The binder covers a stretch of β-strands and adjoining loops on a TfoX N-terminal domain-containing protein from Micrococcales. The surface is rich in methionine, with aromatic side chains and several basic residues alongside.

Target sequence: MAYDEVLAHRIREILADEPDLTERAMFGGLGFMLSGHMAAAAGSGGDVMVRVDPADAAEHHASGLVEPMIMRGKEMAGWMEAPADAVATDEALAQVVGWGVAYVRTLPPKVKKPKAR

Starting antibody Fv: VH: QVQLVQSGAEVKKPGSSVKVSCKASGGSFFNKYIGWVRQAPGQGLEWVGSVDINTNTANYARKFQGRVTITADKSSNIAYMELTSLRFEDTAVYYCARKPGFIIYGDDPKPSYDMDVWGQGTTVTVSS VL: QSALTQPPSASGSPGQSVTISCTGTYNDVGKYNYVSWYQQHAGKVPKLMIFEVNERPSGVPDRFSGSKSGNTASLTVSGLQAEDEADYYCSSYDSSSGTIVFGGGTKLTVL

Here is the predicted structure of the unmutated complex.
């Protein structure tokens, strides 16, 4: 599978009350979009990629739940990865996903919000 | 820091097979894509194929279809490349390399196909 | 035969600039920005120098630059230094065949 389906279900439950949630297949994962911004992604191995405020990355890293994403020799500013065992509990997963929600909600929307019911 | 460590050199007879391993360790990375590239003596780089360690899903260059099998063991973070029906022209250094698989422009991931971390290479010599 | 065409050799004197071409098709070079470049010193493993046509990994000096026009990508090495003497390979993804391809390589000599 291109992503861990159980993990994706857990993230959907955390984001169940977000009215503008959409999902986008990505390269080896499933991205969870809020107003067109990717807040988190479920990987094929059960890892979670999360979008964070770069100013908070050091504090989040210190939590022990996430590590900086390093590609092509450099840290990808604002992107962190939680290994599968770090988000094994629903509490830890909700904490990590919550950092992504909090950050993307500070960004200008790329898509109009759905109307509230 | 991702590191890739490959198995040692092999000397094989024509018609036999070889299985080369590549252990990924250190750092973390989303989606564990490992590519295989070979280089015959005095020749250029040649794509063999790739595997996603997490799903054991492989892709093969057409030239090697039917003779190569690329597999992975998720629990050990090891990828394998097995080449069968060896010929003298299969004498080469076989590299594994990590493919990040994407690049992010602002907020939007896009596919990428570069290889940013390389193993040390495994020399396979096919001789009588 | 390589899917991407590179000159077999290039040369320049210290301090000069050299440009190495990599010519493919619309489906591997022209349509998308998937070209990468690798440096390989004799007896060493390849090293990523450029990705996405013109992006540098951390630690690659800015005298290495990449560009593309039509179906031809280029690697430019300015301010040539002796340590730039190496083989250089371009690579891309061929969307028509669904596979990664390499150029035949260019031996860069610093005179």
């Amino acid at each position: 599978m291109a992503y861990d389906e159980v993990l994706a279900h857990r993230i959907r439950e955390i984001l169940a009350d977000e009215p503008d949630l959409t999902e986008r297949a990505m390269f080896g994962g499933l991205g969870f979009m809020l107003s067109g911004h990717m807040a988190a992604a479920a990987g094929s191995g059960g890892d979670v990629m999360v979008r964070v405020d770069p100013a908070d990355a050091a504090e989040h890293h210190a939590s022990g739940l996430v590590e900086p994403m390093i590609m092509r020799g450099k840290e990808m500013a604002g992107w962190m990865e939680a290994p599968a065992d770090a988000v094994a509990t629903d509490e830890a997963l909700a904490q990590v996903v919550g950092w992504g929600v909090a950050y993307v909600r500070t960004l200008p929307p790329k898509v109009k919000k759905p109307k509230a019911r | 820091q991702v590191q890739l460590v490959q198995s040692g050199a092999e000397v094989k007879k024509p018609g036999s097979s070889v299985k080369v391993s590549c252990k990924a360790s250190g750092g973390s990375f989303f989606n564990k894509y490992i590519g295989w590239v070979r280089q015959a003596p005095g020749q250029g780089l040649e794509w063999v194929g790739s595997v996603d360690i997490n799903t054991n899903t492989a892709n093969y260059a057409r030239k090697f279809q039917g003779r190569v099998t690329i597999t992975a063991d998720k629990s050990s973070n090891i990828a394998y490349m097995e080449l069968t029906s060896l010929r003298f022209e299969d004498t080469a250094v076989y590299y594994c390399a990590r493919k990040p698989g994407f690049i992010i422009y602002g907020d939007d991931p896009k596919p990428s196909y570069d290889m940013d971390v390389w193993g040390q290479g495994t020399t396979v010599t096919v001789s009588s | 035969q390589s899917a991407l065409t590179q000159p077999p050799s290039a040369s320049g004197s210290p301090g000069q600039s050299v440009t190495i071409s990599c010519t493919g098709t619309y489906n591997d070079v022209g349509k998308y920005n998937y070209v990468s470049w690798y440096q390989q010193h004799a007896g060493k493993v390849p090293k990523l120098m450029i990705f996405e046509v013109n992006e540098r990994p951390s630690g690659v000096p800015d005298r290495f630059s990449g560009s593309k026009s039509g179906n031809t990508a280029s690697l430019t090495v300015s301010g040539l230094q002796a340590e730039d003497e190496a083989d250089y390979y371009c690579s891309s993804y061929d969307s028509s065949s669904g596979t990664i391809v390499f150029g035949g390589g260019t031996k860069l000599t610093v005179l």

Structures and outcomes here are computed rather than measured, with each mutation's effect deduced from a predicted complex. Numbering runs sequentially along each chain, not by an antibody scheme. Binder residues are labelled heavy or light, and all others belong to the target.

Round 1 makes light P57R, replacing a CDR-L2 proline that rests against target Arg72. Predicted binding is stronger, and this becomes the parent sequence. The new arginine lies against the same residue, so the contacts do not explain the gain.

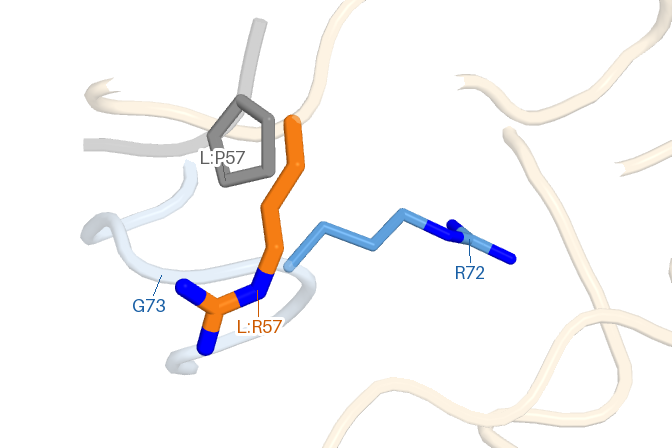
Light P57R near target Arg72 and Gly73, with the old side chain gray, the new one orange and target residues blue. Here and below, any dashes link polar atoms that lie close in one sampled model; some don't hold up in repeat predictions, and the text doesn't count them.

Round 2 combines heavy G27D + heavy D116G + light F51R. The glycine grazes target Glu81, the aspartate hydrogen-bonds to the Arg72 backbone, and the framework phenylalanine leans on Arg72. The predicted effect is strongly negative. Neither new heavy residue holds a contact, the pose shifts, and light Arg51 sits close to target Arg72. Charge repulsion and the lost hydrogen bond may both contribute.

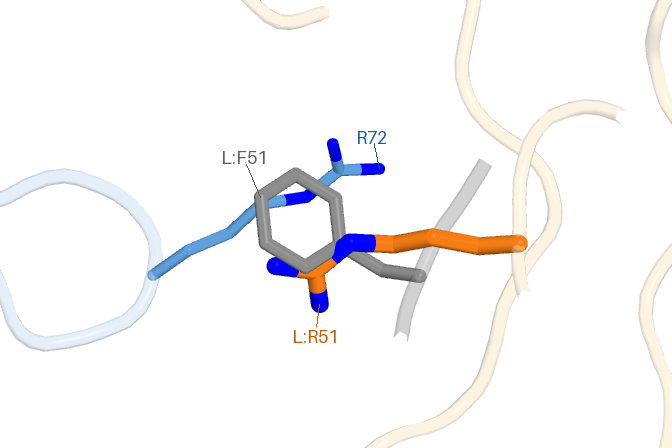
Light F51R beside target Arg72.

Round 3 tries heavy N31F + N54H + P109I. Heavy Asn31 brushes target Phe27 and Gly28, heavy Asn54 hydrogen-bonds to Ser44, and heavy Pro109 contacts Met26 and Met38. The set is expected to reduce affinity. The phenylalanine now covers Met26 through Gly28 and the isoleucine keeps both methionines, but the histidine lacks the Ser44 bond, a loss that may outweigh the added packing.

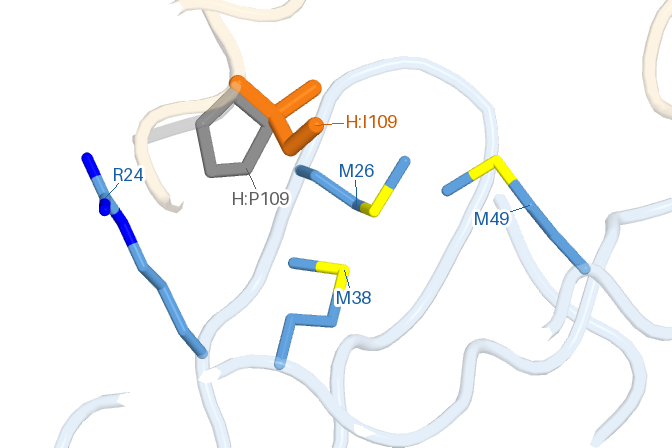
Heavy P109I among target Arg24, Met26, Met38 and Met49.

Round 4 is heavy F30H + heavy I103S + light S58L. Heavy Phe30, in CDR-H1, covers a strand patch formed by target Ala41 to Gly43 and Asp47 to Met49. Heavy Ile103 skims Arg72, and light Ser58 shares a backbone hydrogen bond with it. Predicted binding is essentially unchanged, so the parent sequence stays. In a shifted pose, the histidine touches Met71 and bonds to the Ile70 backbone, perhaps offsetting the loss of its patch contacts and the light-chain bond.

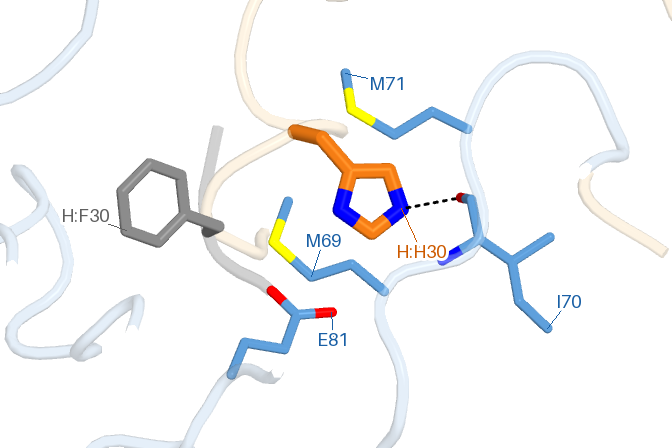
Heavy F30H near target Met69, Ile70, Met71 and Glu81, with the old binder overlaid on the new pose.

Round 5 introduces heavy N31E + R98G + G101E. The asparagine and glycine only graze target Phe27, while the arginine hydrogen-bonds to the Ile70 backbone. Predicted binding is much weaker. Heavy Glu101 reaches Phe27, but the Ile70 bond disappears and heavy Phe30 loses strand contacts. Removing that bond and placing a carboxylate against a nonpolar ring are both plausible costs.

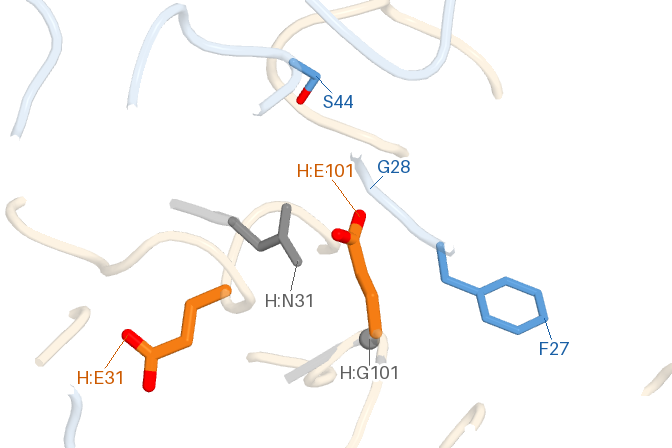
Heavy G101E + N31E with target Phe27, Gly28 and Ser44.

Round 6 tests heavy N31F + heavy G101A + light R57K. Both heavy residues sit at the edge of target Phe27, and the light arginine contacts Arg72. The predicted effect is negative. Heavy Phe31 again covers Met26 through Gly28, while heavy Tyr33 loses its bond to the Gly28 backbone. Since round 3 shares heavy N31F, that bulky ring is a suspect, though neither round isolates it.

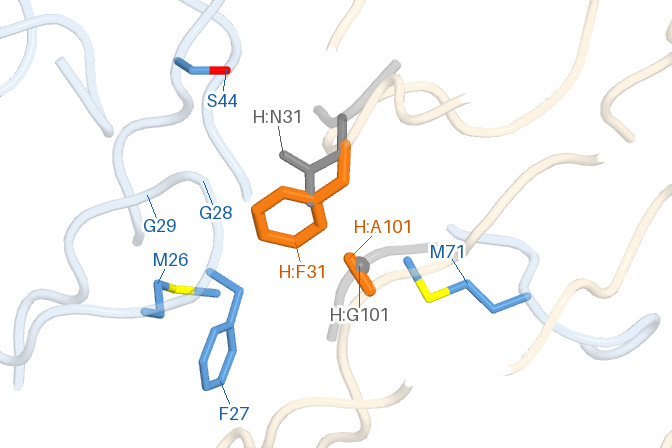
Heavy N31F + G101A near target Met26, Phe27, Gly28 and Ser44.

Round 7 changes only the framework ring lying against target Arg72, through light F51Q. This is expected to reduce affinity sharply. Glutamine gains a hydrogen bond to Arg72, yet heavy Pro100 comes away from Met71 and Arg72, and heavy Asn54 loses its Ser44 bond. An aromatic face probably suits arginine's flat, charged group better than a flexible amide does.

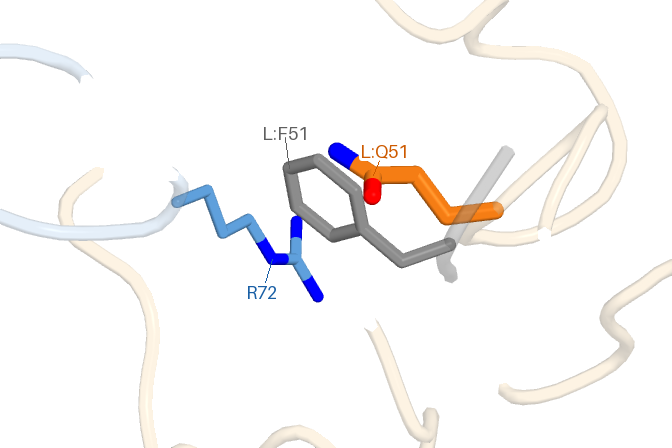
Light F51Q next to target Arg72.

Round 8 makes heavy P111A at a CDR-H3 proline touching target Phe27. The predicted effect is neutral, and the mutation is not kept. Alanine preserves the contact, suggesting that a small nonpolar side chain is enough here.

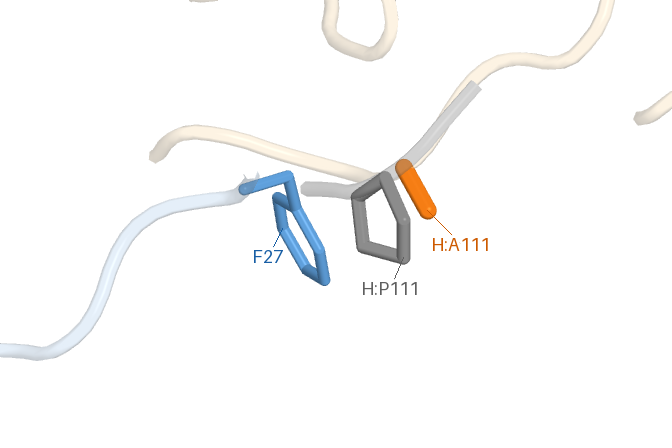
Heavy P111A beside target Phe27.

Round 9 alters CDR-H3 with heavy P100T + F102Y + D108K. The proline contacts target Met71 and Arg72, the phenylalanine nestles among Met26, Met49 and Met71, and the aspartate forms a salt bridge with Arg24. Predicted binding is far weaker. Threonine keeps only Arg72, tyrosine leaves the methionines for Phe27, and lysine finds no stable partner. Both the charge reversal and the lost hydrophobic packing could be responsible.

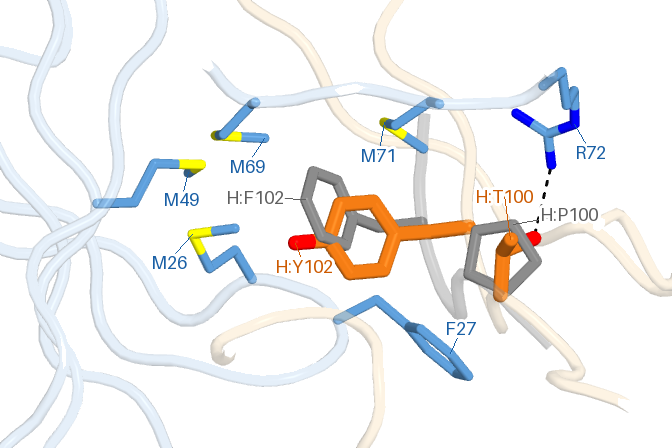
Heavy F102Y + P100T with target Met26, Phe27, Met49, Met71 and Arg72.

Round 10, heavy D114Y, replaces an aspartate salt-bridged to target Arg72. A large drop in affinity is predicted. Tyrosine still touches Arg72 but cannot pair with its charge, and heavy Phe102 loses its backbone bond to that residue. The salt bridge likely helps hold Arg72 in place for its other partners.

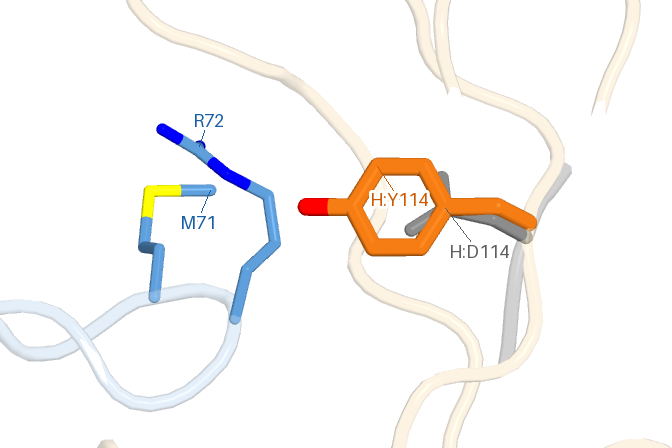
Heavy D114Y near target Met71 and Arg72.

Round 11 brings together heavy F102I + heavy P109I + light R57P. The two heavy residues lie on target methionines, and the light arginine on Arg72. Predicted binding stays about level, leaving the parent sequence in place. Heavy Ile102 keeps Met49 and Met71, while heavy Ile109 adds Met49 to Met26 and Met38. Flexible methionines may accept varied nonpolar shapes, although opposing effects could be cancelling.

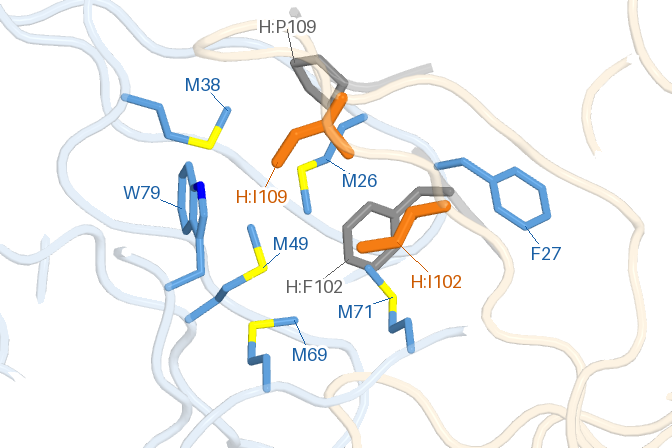
Heavy F102I + P109I among target Met26, Met38, Met49 and Met71.

Round 12 is heavy F30Y + heavy G101Y + light F51Y. Heavy Phe30 occupies the strand patch, heavy Gly101 hardly reaches target Phe27, and light Phe51 flanks Arg72. The combination is expected to enhance affinity and becomes the parent sequence. As the pose shifts, heavy Tyr30 moves onto Met69 and Met71 and bonds to the Ile70 backbone, while heavy Phe29 takes over the patch. Heavy Tyr101 contacts Phe27 and Gly28 and bonds to Ser44, and light Tyr51 stays on Arg72. The gain may come from these new contacts forming while the patch stays filled, but no single mutation can be credited.

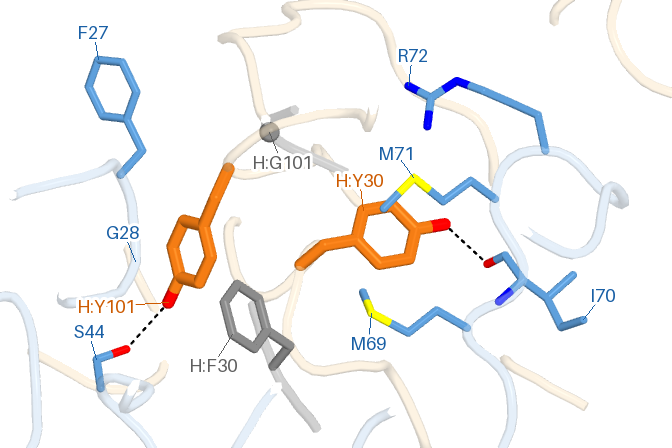
Heavy F30Y + G101Y with target Phe27, Ser44, Met69, Ile70 and Met71, the old binder overlaid on the new pose.

Round 13 applies heavy N54Q + Y101F + I103E. The asparagine and tyrosine both hydrogen-bond to target Ser44, and the isoleucine brushes Met71 and Arg72. The predicted effect is large and negative. Both Ser44 bonds vanish as the binder repositions, with glutamine and phenylalanine resting on Phe27 and glutamate bonding to its backbone. Ser44 may therefore help anchor the parent sequence's pose.

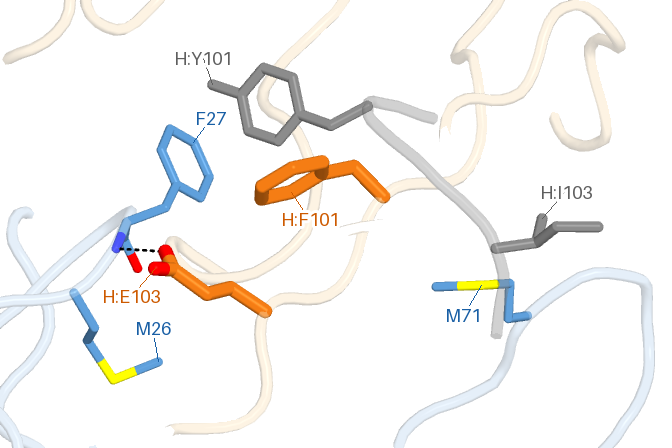
Heavy Y101F + I103E near target Met26, Phe27 and Met71, with the old binder superimposed on the new pose.

Round 14 tries heavy Y30F + I53L + Y101G. The tyrosines bond to target Ile70 and Ser44 respectively, while the CDR-H2 isoleucine has no lasting contact. Predicted binding is weaker. Heavy Phe30 reclaims the strand patch from heavy Phe29, the glycine only skims Phe27, and the leucine also stays off the target. This supports a contribution from the tyrosine pair without separating the two.

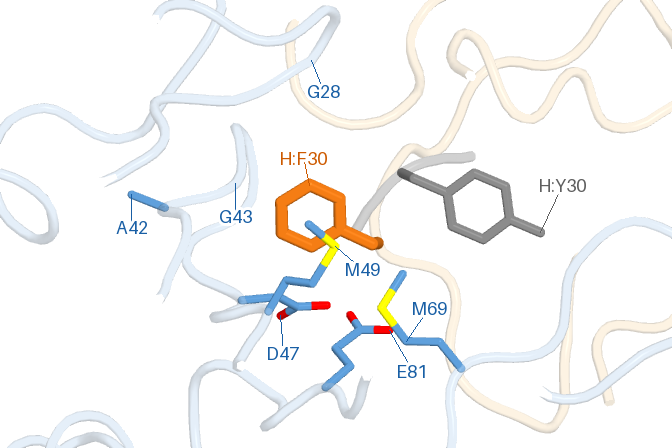
Heavy Y30F by target Ala42, Gly43, Asp47, Met49 and Glu81, with the old binder overlaid on the new pose.

Round 15 makes heavy Y30L, replacing the tyrosine that lies on target Met69 and Met71 and bonds to the Ile70 backbone. The mutation is expected to reduce affinity greatly. Leucine keeps both methionine contacts but cannot make that hydrogen bond, and heavy Tyr101 also loses its bond to Ser44. Nonpolar contact alone seems insufficient in this pose.

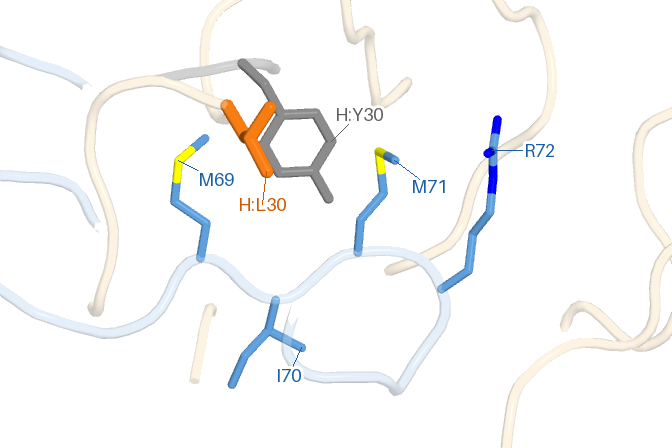
Heavy Y30L with target Met69, Ile70, Met71 and Arg72.

The best design overall comes from round 12. It carries heavy F30Y + heavy G101Y + light F51Y + light P57R, with stronger predicted binding than the start and a confidently modelled interface.

Final sequence: VH: QVQLVQSGAEVKKPGSSVKVSCKASGGSFYNKYIGWVRQAPGQGLEWVGSVDINTNTANYARKFQGRVTITADKSSNIAYMELTSLRFEDTAVYYCARKPYFIIYGDDPKPSYDMDVWGQGTTVTVSS VL: QSALTQPPSASGSPGQSVTISCTGTYNDVGKYNYVSWYQQHAGKVPKLMIYEVNERRSGVPDRFSGSKSGNTASLTVSGLQAEDEADYYCSSYDSSSGTIVFGGGTKLTVL

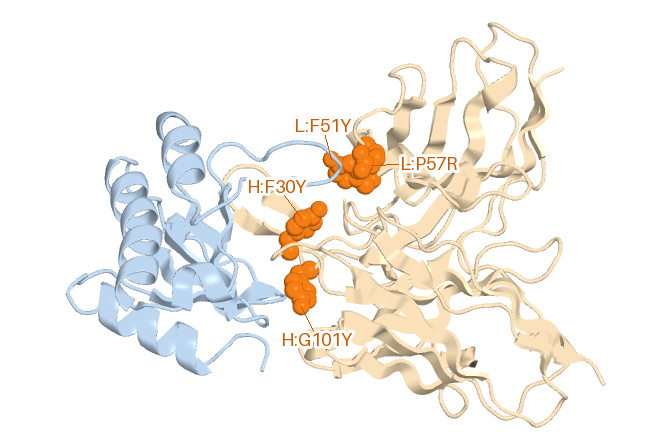
The whole final complex, with the target pale blue, the binder pale orange and side chains that differ from the start as orange spheres.

The predictions favor a binder that covers this target's nonpolar surface and secures it with specific hydrogen bonds. Heavy Phe29 fills the strand patch, and hydrophobic side chains at heavy 102, 104 and 109 meet the methionines, with some apparent freedom of shape at heavy 102 and 109. Heavy 111 can be proline or alanine. Tyrosines are favored at heavy 30 and 101, where they combine packing with bonds to the target's Ile70 backbone and Ser44, the latter shared with heavy Asn54.

The target's basic residues are best matched by acids and rings: heavy Asp114 and an aromatic at light 51 for Arg72, and heavy Asp107 and heavy Asp108 for Arg24, Arg51 and Lys110. Arginine is favored at light 57, for unclear reasons. The clearest things to avoid are glutamine at light 51, tyrosine at heavy 114 and leucine at heavy 30. Combined mutations also argue, less firmly, against positive charge at light 51 or heavy 108, phenylalanine at heavy 31, and giving up the bonds to target Ser44.